# Fitting a nanobody to a helical face of a DUF3077 protein

This site on a DUF3077 domain-containing protein posed a problem of mixed chemistry: its helices placed nonpolar side chains, which favor burial, beside charged ones, which need water or a polar partner. All structures and outcomes here were computed rather than measured, so every statement about binding is a prediction from a modeled interface.

Target sequence: MSPHSLAVSAIEASIETMLLPGSGPVEDAKAETLVVAYFSLLAIDSNEFKHYCERIRRIAERRKEAA

Starting nanobody, numbered sequentially: QVQLVESGGGLVQAGDSLRLSCAASGRTSGTYSMGWFRQALGKEREFVAVILSSIPFTYYTDSVKGRFTISRDNAKNTVYLQMNSLKPEDTAVYYCARPAGYLQLSLVFPDGPDYWGQGTQVTVSS

Predicted structure:
Amino acid sequence: MSPHSLAVSAIEASIETMLLPGSGPVEDAKAETLVVAYFSLLAIDSNEFKHYCERIRRIAERRKEAA
Amino acid sequence: QVQLVESGGGLVQAGDSLRLSCAASGRTSGTYSMGWFRQALGKEREFVAVILSSIPFTYYTDSVKGRFTISRDNAKNTVYLQMNSLKPEDTAVYYCARPAGYLQLSLVFPDGPDYWGQGTQVTVSS
């Protein structure tokens, strides 16, 4: 598995946990950490970094609005 | 309860350097992620740079990479923006900002921060 494929797989899995009922700050922080880590390792590029930052923020915002 | 105060702006010539400071005051016992934004006349506020609190990570908008450096002095609760090789296009009011919540990466978007300073003017003449 290439570094990019590993990074995308790990980030997507962490975002999936944010979508589960009862998710909260722990899941959000884990997703952020993975995005930062793989961007710092050059496994994802700047466009992918911004994409994941936006997805994480929108999921957390939608959860707050539904509550 | 958190107050952000920018300083260090001024009028300079193209190619000059400036260092902006953002002092955070208020009742805080830790370090915070901080972002710099700028707004040129007639334009929307745009992201410039971010420094995270939880890990040693910085991120820059493309137009300032290699010229600007964000840094932090935790003892002074102050974040700096070192701006080298300034261009007329860098002319703007510069704002520092931080989130109210735990999502640090919200600082890469102009609508993400919750607390803003009043801004400091940077003018770069040709």
């Amino acid at each position: 598995m290439s570094p990019h494929s590993l990074a995308v797989s790990a980030i997507e899995a962490s975002i999936e946990t944010m979508l589960l009922p009862g998710s909260g700050p722990v899941e959000d922080a884990k997703a952020e950490t993975l995005v930062v880590a793989y961007f710092s390792l050059l496994a994802i590029d700047s466009n992918e970094f911004k994409h994941y930052c936006e997805r994480i923020r929108r999921i957390a915002e939608r959860r707050k609005e539904a509550a | 309860q958190v107050q952000l105060v920018e300083s260090g702006g001024g009028l300079v010539q193209a190619g000059d350097s400036l260092r902006l400071s953002c002092a955070a005051s208020g009742r805080t016992s830790g370090t915070y992620s901080m972002g710099w934004f700028r707004q040129a006349l007639g334009k929307e506020r745009e992201f410039v740079a971010v420094i995270l609190s939880s890990i040693p990570f910085t991120y820059y908008t493309d137009s300032v990479k290699g010229r600007f450096t964000i840094s932090r002095d935790n003892a002074k609760n102050t974040v700096y923006l070192q701006m080298n090789s300034l261009k007329p296009e860098d002319t703007a009011v510069y704002y520092c900002a931080r989130p109210a919540g735990y999502l640090q990466l919200s600082l890469v978007f102009p609508d993400g921060p919750d607390y803003w300073g009043q801004g400091t003017q940077v003018t770069v003449s040709s």

The nanobody's CDR2 loop lay against target V36, F39 and F49, while CDR3 reached from target P25 to R57. Each design added mutations to the working design, the best so far, and was compared with it.

## L52→S, L103→I and S106→G

Nanobody L103 packed against target E32, while L52 grazed target V36 and S106 grazed E32 and R57. The design was predicted to bind far worse. I103 shifted to target D28, I56, R57 and A60, and nanobody Y102 lost its hydrogen bond to D28, a possible cost that no single mutation could be blamed for.

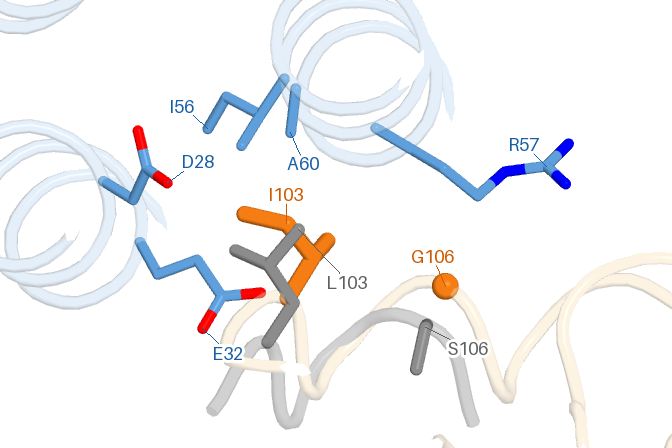
L103→I and S106→G near target D28, E32, I56 and R57, with old side chains gray, new ones orange and target residues blue. In every panel, a dashed line is a polar contact in that particular model; the discussion ignores those that don't recur across predictions.

## I55→R and S106→W

I55 rested on target V36, and S106 skimmed E32 and R57. A large predicted loss followed. R55 still met V36 and W106 reached target R57 and E61, but placing a charge against valine may have outweighed the added packing.

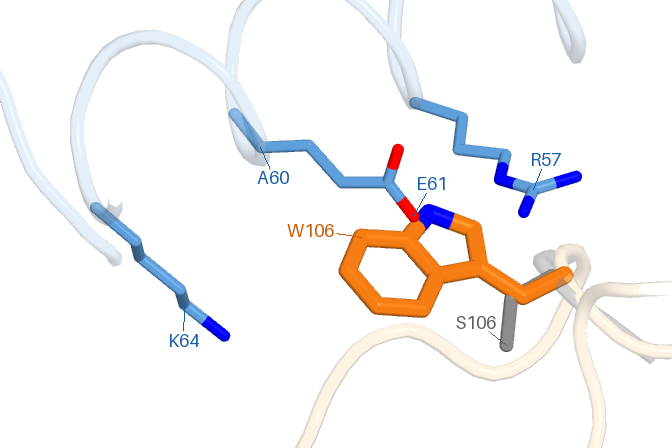
S106→W near target R57, A60, E61 and K64.

## Y59→W and D111→A

Y59 touched target F39 and F49 and hydrogen-bonded to S46, while D111 formed a salt bridge with target R57. The pair was computed to be strongly unfavorable. W59 kept the aromatic contacts and added target K50, but both polar links vanished, which may have contributed.

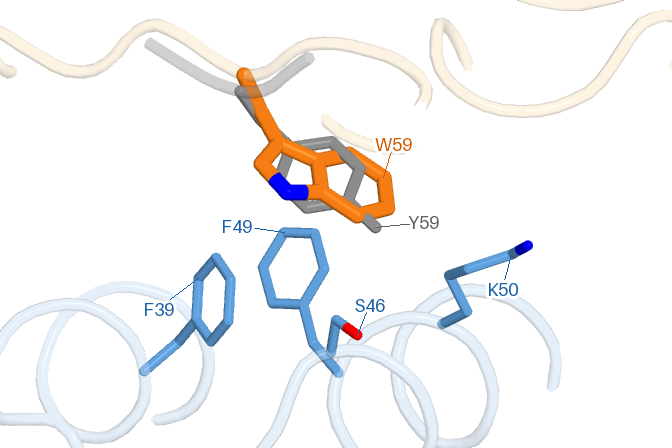
Y59→W beside target F39, S46, F49 and K50.

## Y102→F, S106→G and F109→L

Y102 rested on target P25 and D28 and hydrogen-bonded to D28, S106 grazed target E32 and R57, and F109 covered target C53, E54 and R57. Together the mutations gave a large predicted loss. F102, lacking the hydroxyl, left both its partners for target A29, G106 made no steady contact, and L109 lost C53. The missing hydrogen bond and the reduced packing could each have played a part.

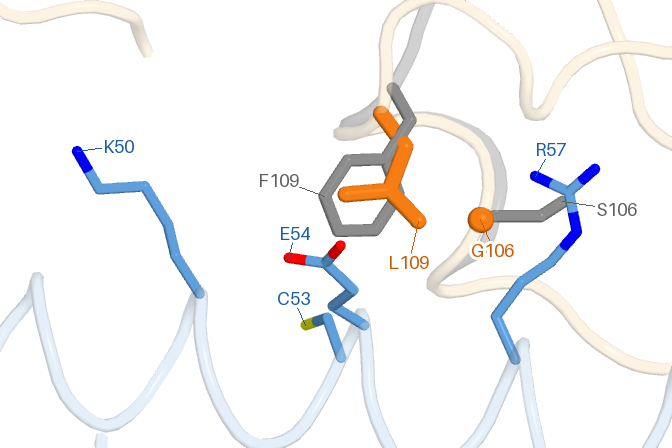
F109→L and S106→G near target K50, C53, E54 and R57.

## Y59→H and G112→S

Y59 bridged target F39, F49 and S46, and G112 brushed R57. This design was predicted to bind worse. S112 remained peripheral, while H59 kept both phenylalanine contacts but lost the S46 hydrogen bond, perhaps because histidine is shorter.

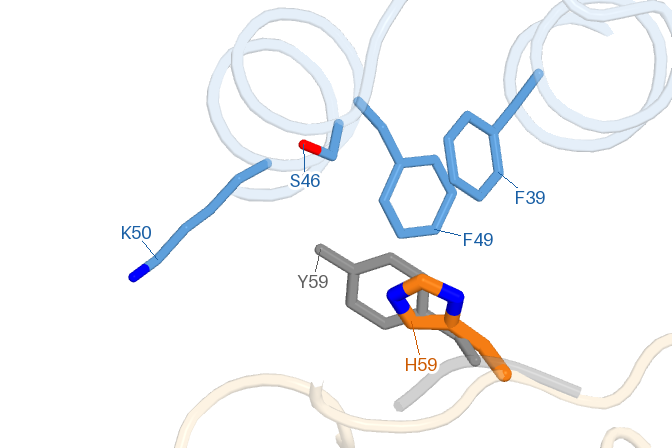
Y59→H beside target F39, S46, F49 and K50.

## V108→L

V108 only grazed target F49 and C53. Leucine brought a predicted gain and entered the working design. It packed against both residues, suggesting that its extra carbon closed a nonpolar gap. Nanobody L103 also gained contact with target D28 and I56, and L105 with F49.

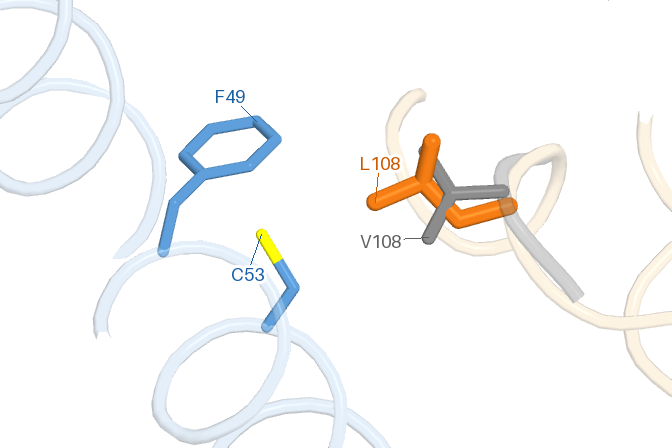
V108→L beside target F49 and C53.

## L52→I, Y102→L and L105→W

L52 skimmed target V36, Y102 engaged P25 and D28, and L105 sat among E32, V36, F49 and C53. The computed effect was highly unfavorable. W105 kept the same partners, but I52 lost V36, L102 lost D28 and nanobody F57 left target F49. Crowding or the missing D28 hydrogen bond could have been responsible.

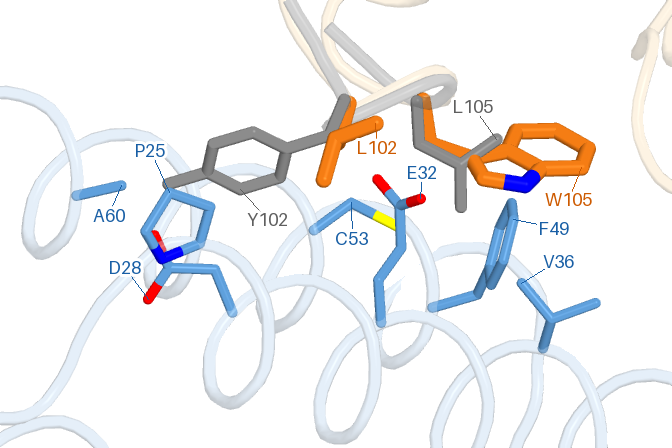
L105→W and Y102→L near target P25, D28, E32, V36 and F49.

## Y59→R and F109→Q

Y59 lay against target F39 and F49, and F109 against C53, E54 and R57. Predicted binding fell sharply. No reliable pose emerged, so the cost of removing these aromatic rings could only be inferred.

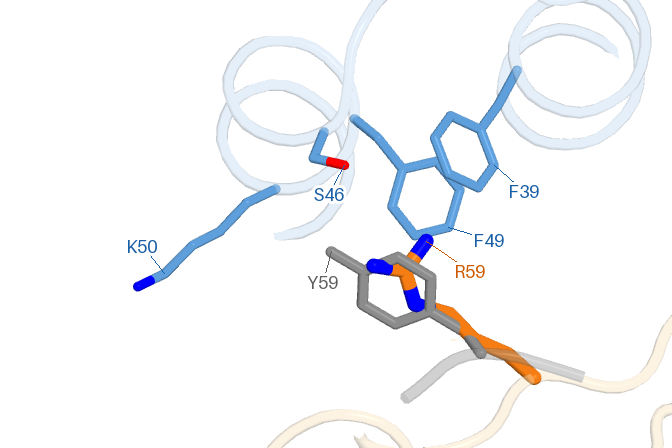
Y59→R with target F39, S46, F49 and K50.

## Y59→D, L105→F and F109→L

The original side chains together covered much of the site, including target V36, F39, F49 and C53. Replacing them gave a large predicted loss. The nanobody could not be placed with confidence, leaving no contacts to explain the result.

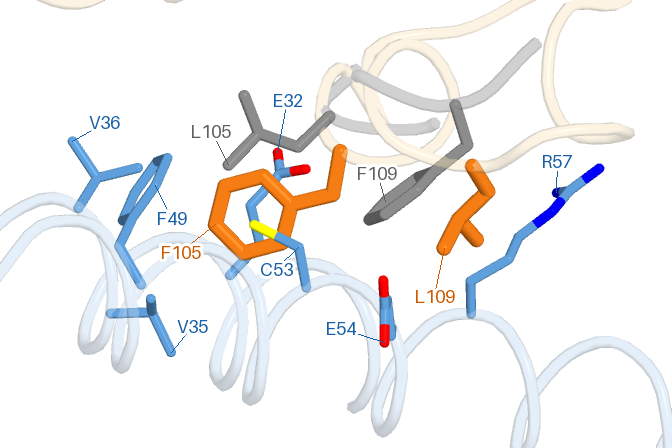
L105→F and F109→L with target E32, V36, C53 and R57.

## L105→I

L105 packed against target E32, V36, F49 and C53, and its backbone hydrogen-bonded to E32. Predicted binding was essentially unchanged, and leucine stayed. I105 kept E32 and C53 but lost the others, while nanobody I55 gained target T33. A similarly sized aliphatic residue apparently sufficed.

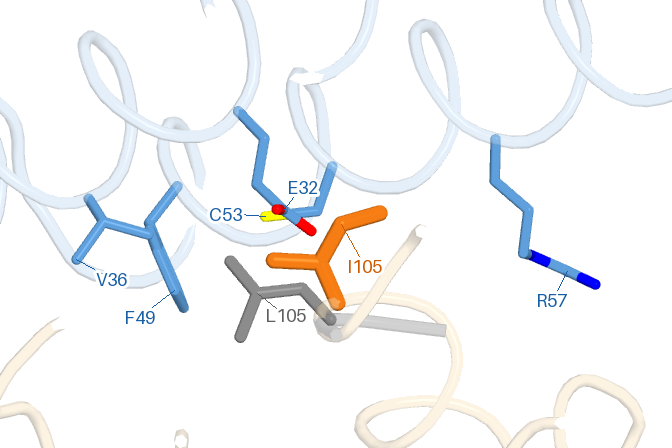
L105→I among target E32, V36, F49 and C53.

## L103→G

L103 leaned on target D28, E32 and I56. Glycine was predicted to bind far worse. It only brushed E32, while nanobody Y102 lost target D28 and L105 lost F49, suggesting that the side chain had also braced its neighbors.

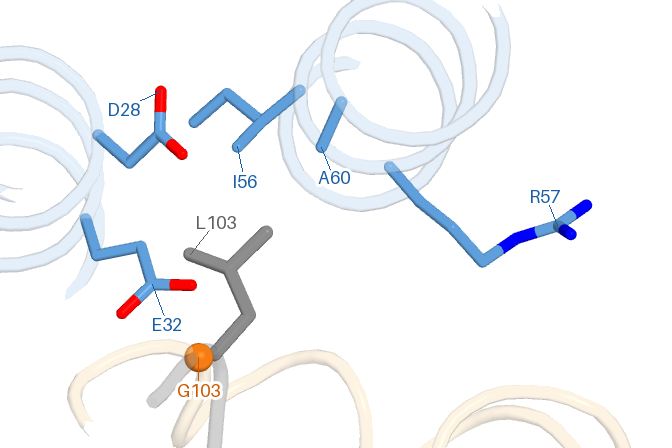
L103→G near target D28, E32 and I56.

## L103→K

The same leucine, between target D28, E32 and I56, became lysine. The predicted loss was large. K103 lay near the like charge of target K64, and its neighbors lost the same contacts as with glycine. Repulsion probably compounded the missing packing.

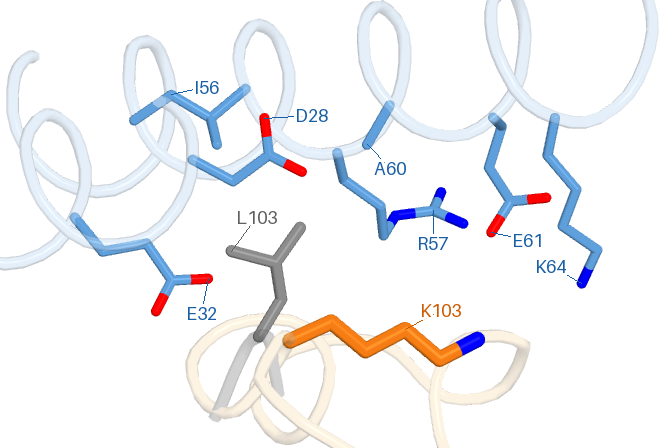
L103→K near target D28, E32, I56 and K64.

## L105→K

L105 touched acidic target E32 as well as V36, F49 and C53. Lysine was computed to be strongly unfavorable. No dependable pose resulted, but burying a charge in these mostly nonpolar surroundings was a plausible cost.

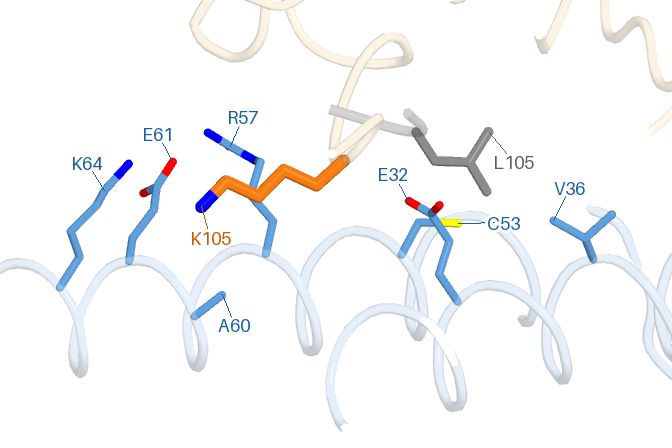
L105→K laid onto the earlier design's pose, with target E32, V36, C53 and R57.

## Y102→N, L103→I and D111→E

Y102 contacted target P25 and D28, L103 touched D28, E32 and I56, and D111 paired with R57. The combination was predicted to bind better and became the working design. N102 preserved the D28 hydrogen bond, I103 packed against target D28, I56 and A60, and nanobody D114 gained a salt bridge to target K64. These contacts may have offset the loss of the R57 salt bridge and of nanobody Y59's bond to target S46. No mutation could be credited alone, and L103→I had also appeared in a large predicted loss.

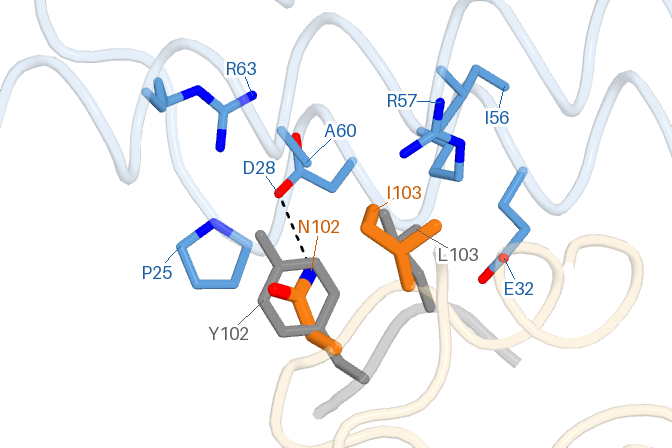
L103→I and Y102→N near target P25, D28, I56 and A60.

## L52→Y, F57→P and Y59→F

In CDR2, L52 grazed target V36, F57 covered V36, F39 and F49, and Y59 shared those phenylalanines. A steep predicted loss followed. The pose was too uncertain to interpret, although proline could have removed packing and distorted the loop.

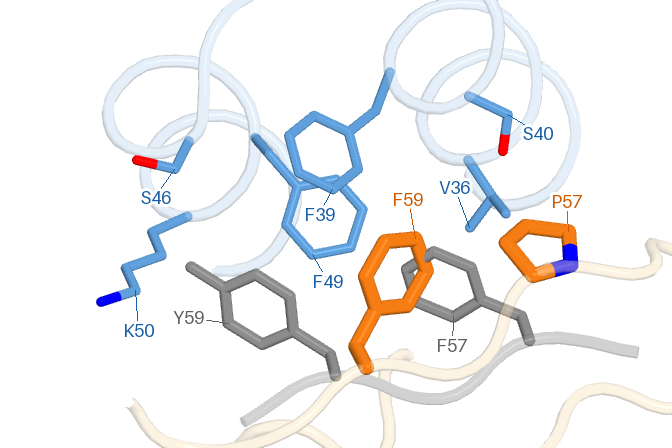
Y59→F and F57→P with target V36, F39, S46 and F49.

## L105→G

L105 now packed against target E32, V36 and C53. Removing its side chain was computed to be very unfavorable. The backbone bond to E32 survived, but the packing disappeared, as did nanobody N102's bond to target D28. The backbone alone seemed insufficient.

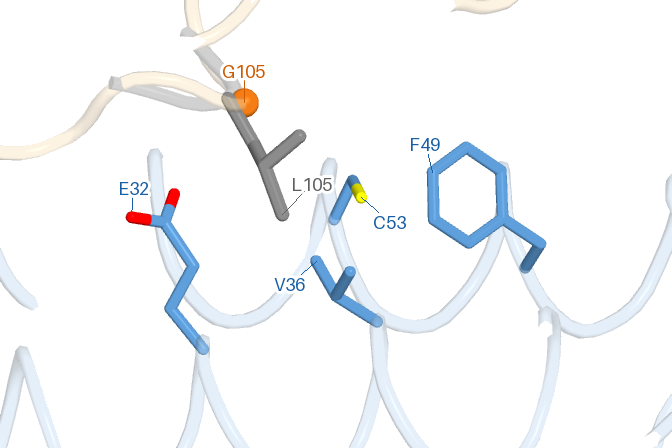
L105→G among target E32, V36, F49 and C53.

## F57→S, F109→Y and G112→N

F57 covered target V36, F39 and F49, F109 met C53, E54 and R57, and G112 skimmed R57. The design was predicted to bind much worse. Without a trustworthy pose, losing the F57 ring remained only one possible cause.

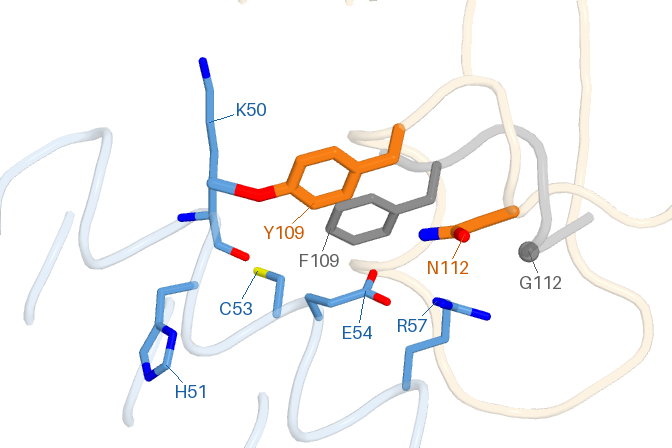
F109→Y and G112→N with target C53, E54 and R57.

## G112→Y

G112 made only glancing contact with target R57. Tyrosine produced a large predicted loss. It packed against R57 and hydrogen-bonded to it, while nanobody S106 lost its packing there. These contacts did not readily explain the outcome; the loop may have needed glycine's flexibility.

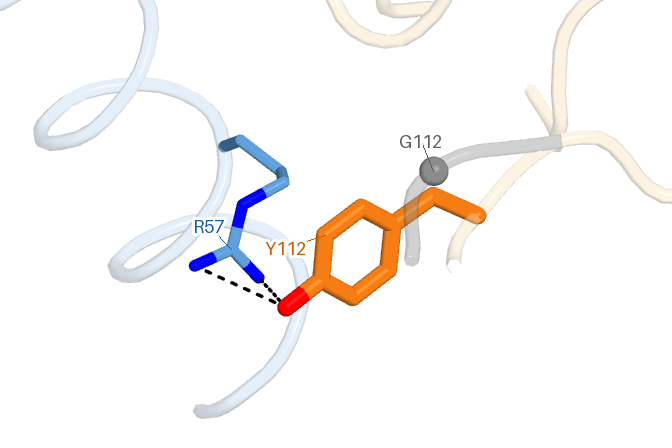
G112→Y beside target R57.

## I55→W and S106→E

I55 touched target T33 and V36, and S106 rested on R57. The pair was computed to be favorable and was kept. W55 extended its packing to target E32, while E106 retained R57 and formed a salt bridge with target K64. A broader ring and a complementary charge probably suited these positions, though neither was tested alone.

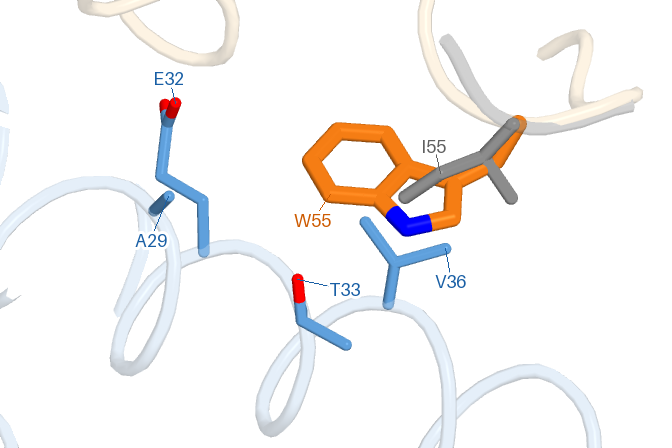
I55→W beside target A29, E32, T33 and V36.

## The final design

The best design carried I55→W, Y102→N, L103→I, S106→E, V108→L and D111→E. It was predicted to bind far better than the start, with a confidently modeled interface.

Final nanobody: QVQLVESGGGLVQAGDSLRLSCAASGRTSGTYSMGWFRQALGKEREFVAVILSSWPFTYYTDSVKGRFTISRDNAKNTVYLQMNSLKPEDTAVYYCARPAGNIQLELLFPEGPDYWGQGTQVTVSS

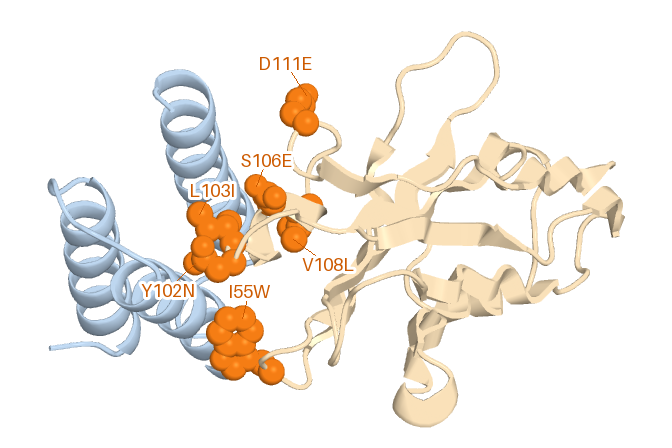
The final complex, with the target pale blue, the nanobody pale orange and side chains that differ from the start as orange spheres.

## What this target wants from a binder

The predictions favored a nonpolar center: a medium aliphatic residue at nanobody position 103 against target D28 and I56, another at 105 against E32 and C53, and leucine at 108 against F49 and C53. Around it, nanobody aromatics W55, F57 and Y59 covered target V36, F39 and F49, and F109 covered C53, E54 and R57, although these positions were only mutated in combinations.

At the rim, the favored design offered a hydrogen bond from position 102 to target D28, and acidic side chains at 106 and 114 facing target K64. The clearest things to avoid were glycine or lysine at 103 or 105 and tyrosine at 112, each a large predicted loss on its own.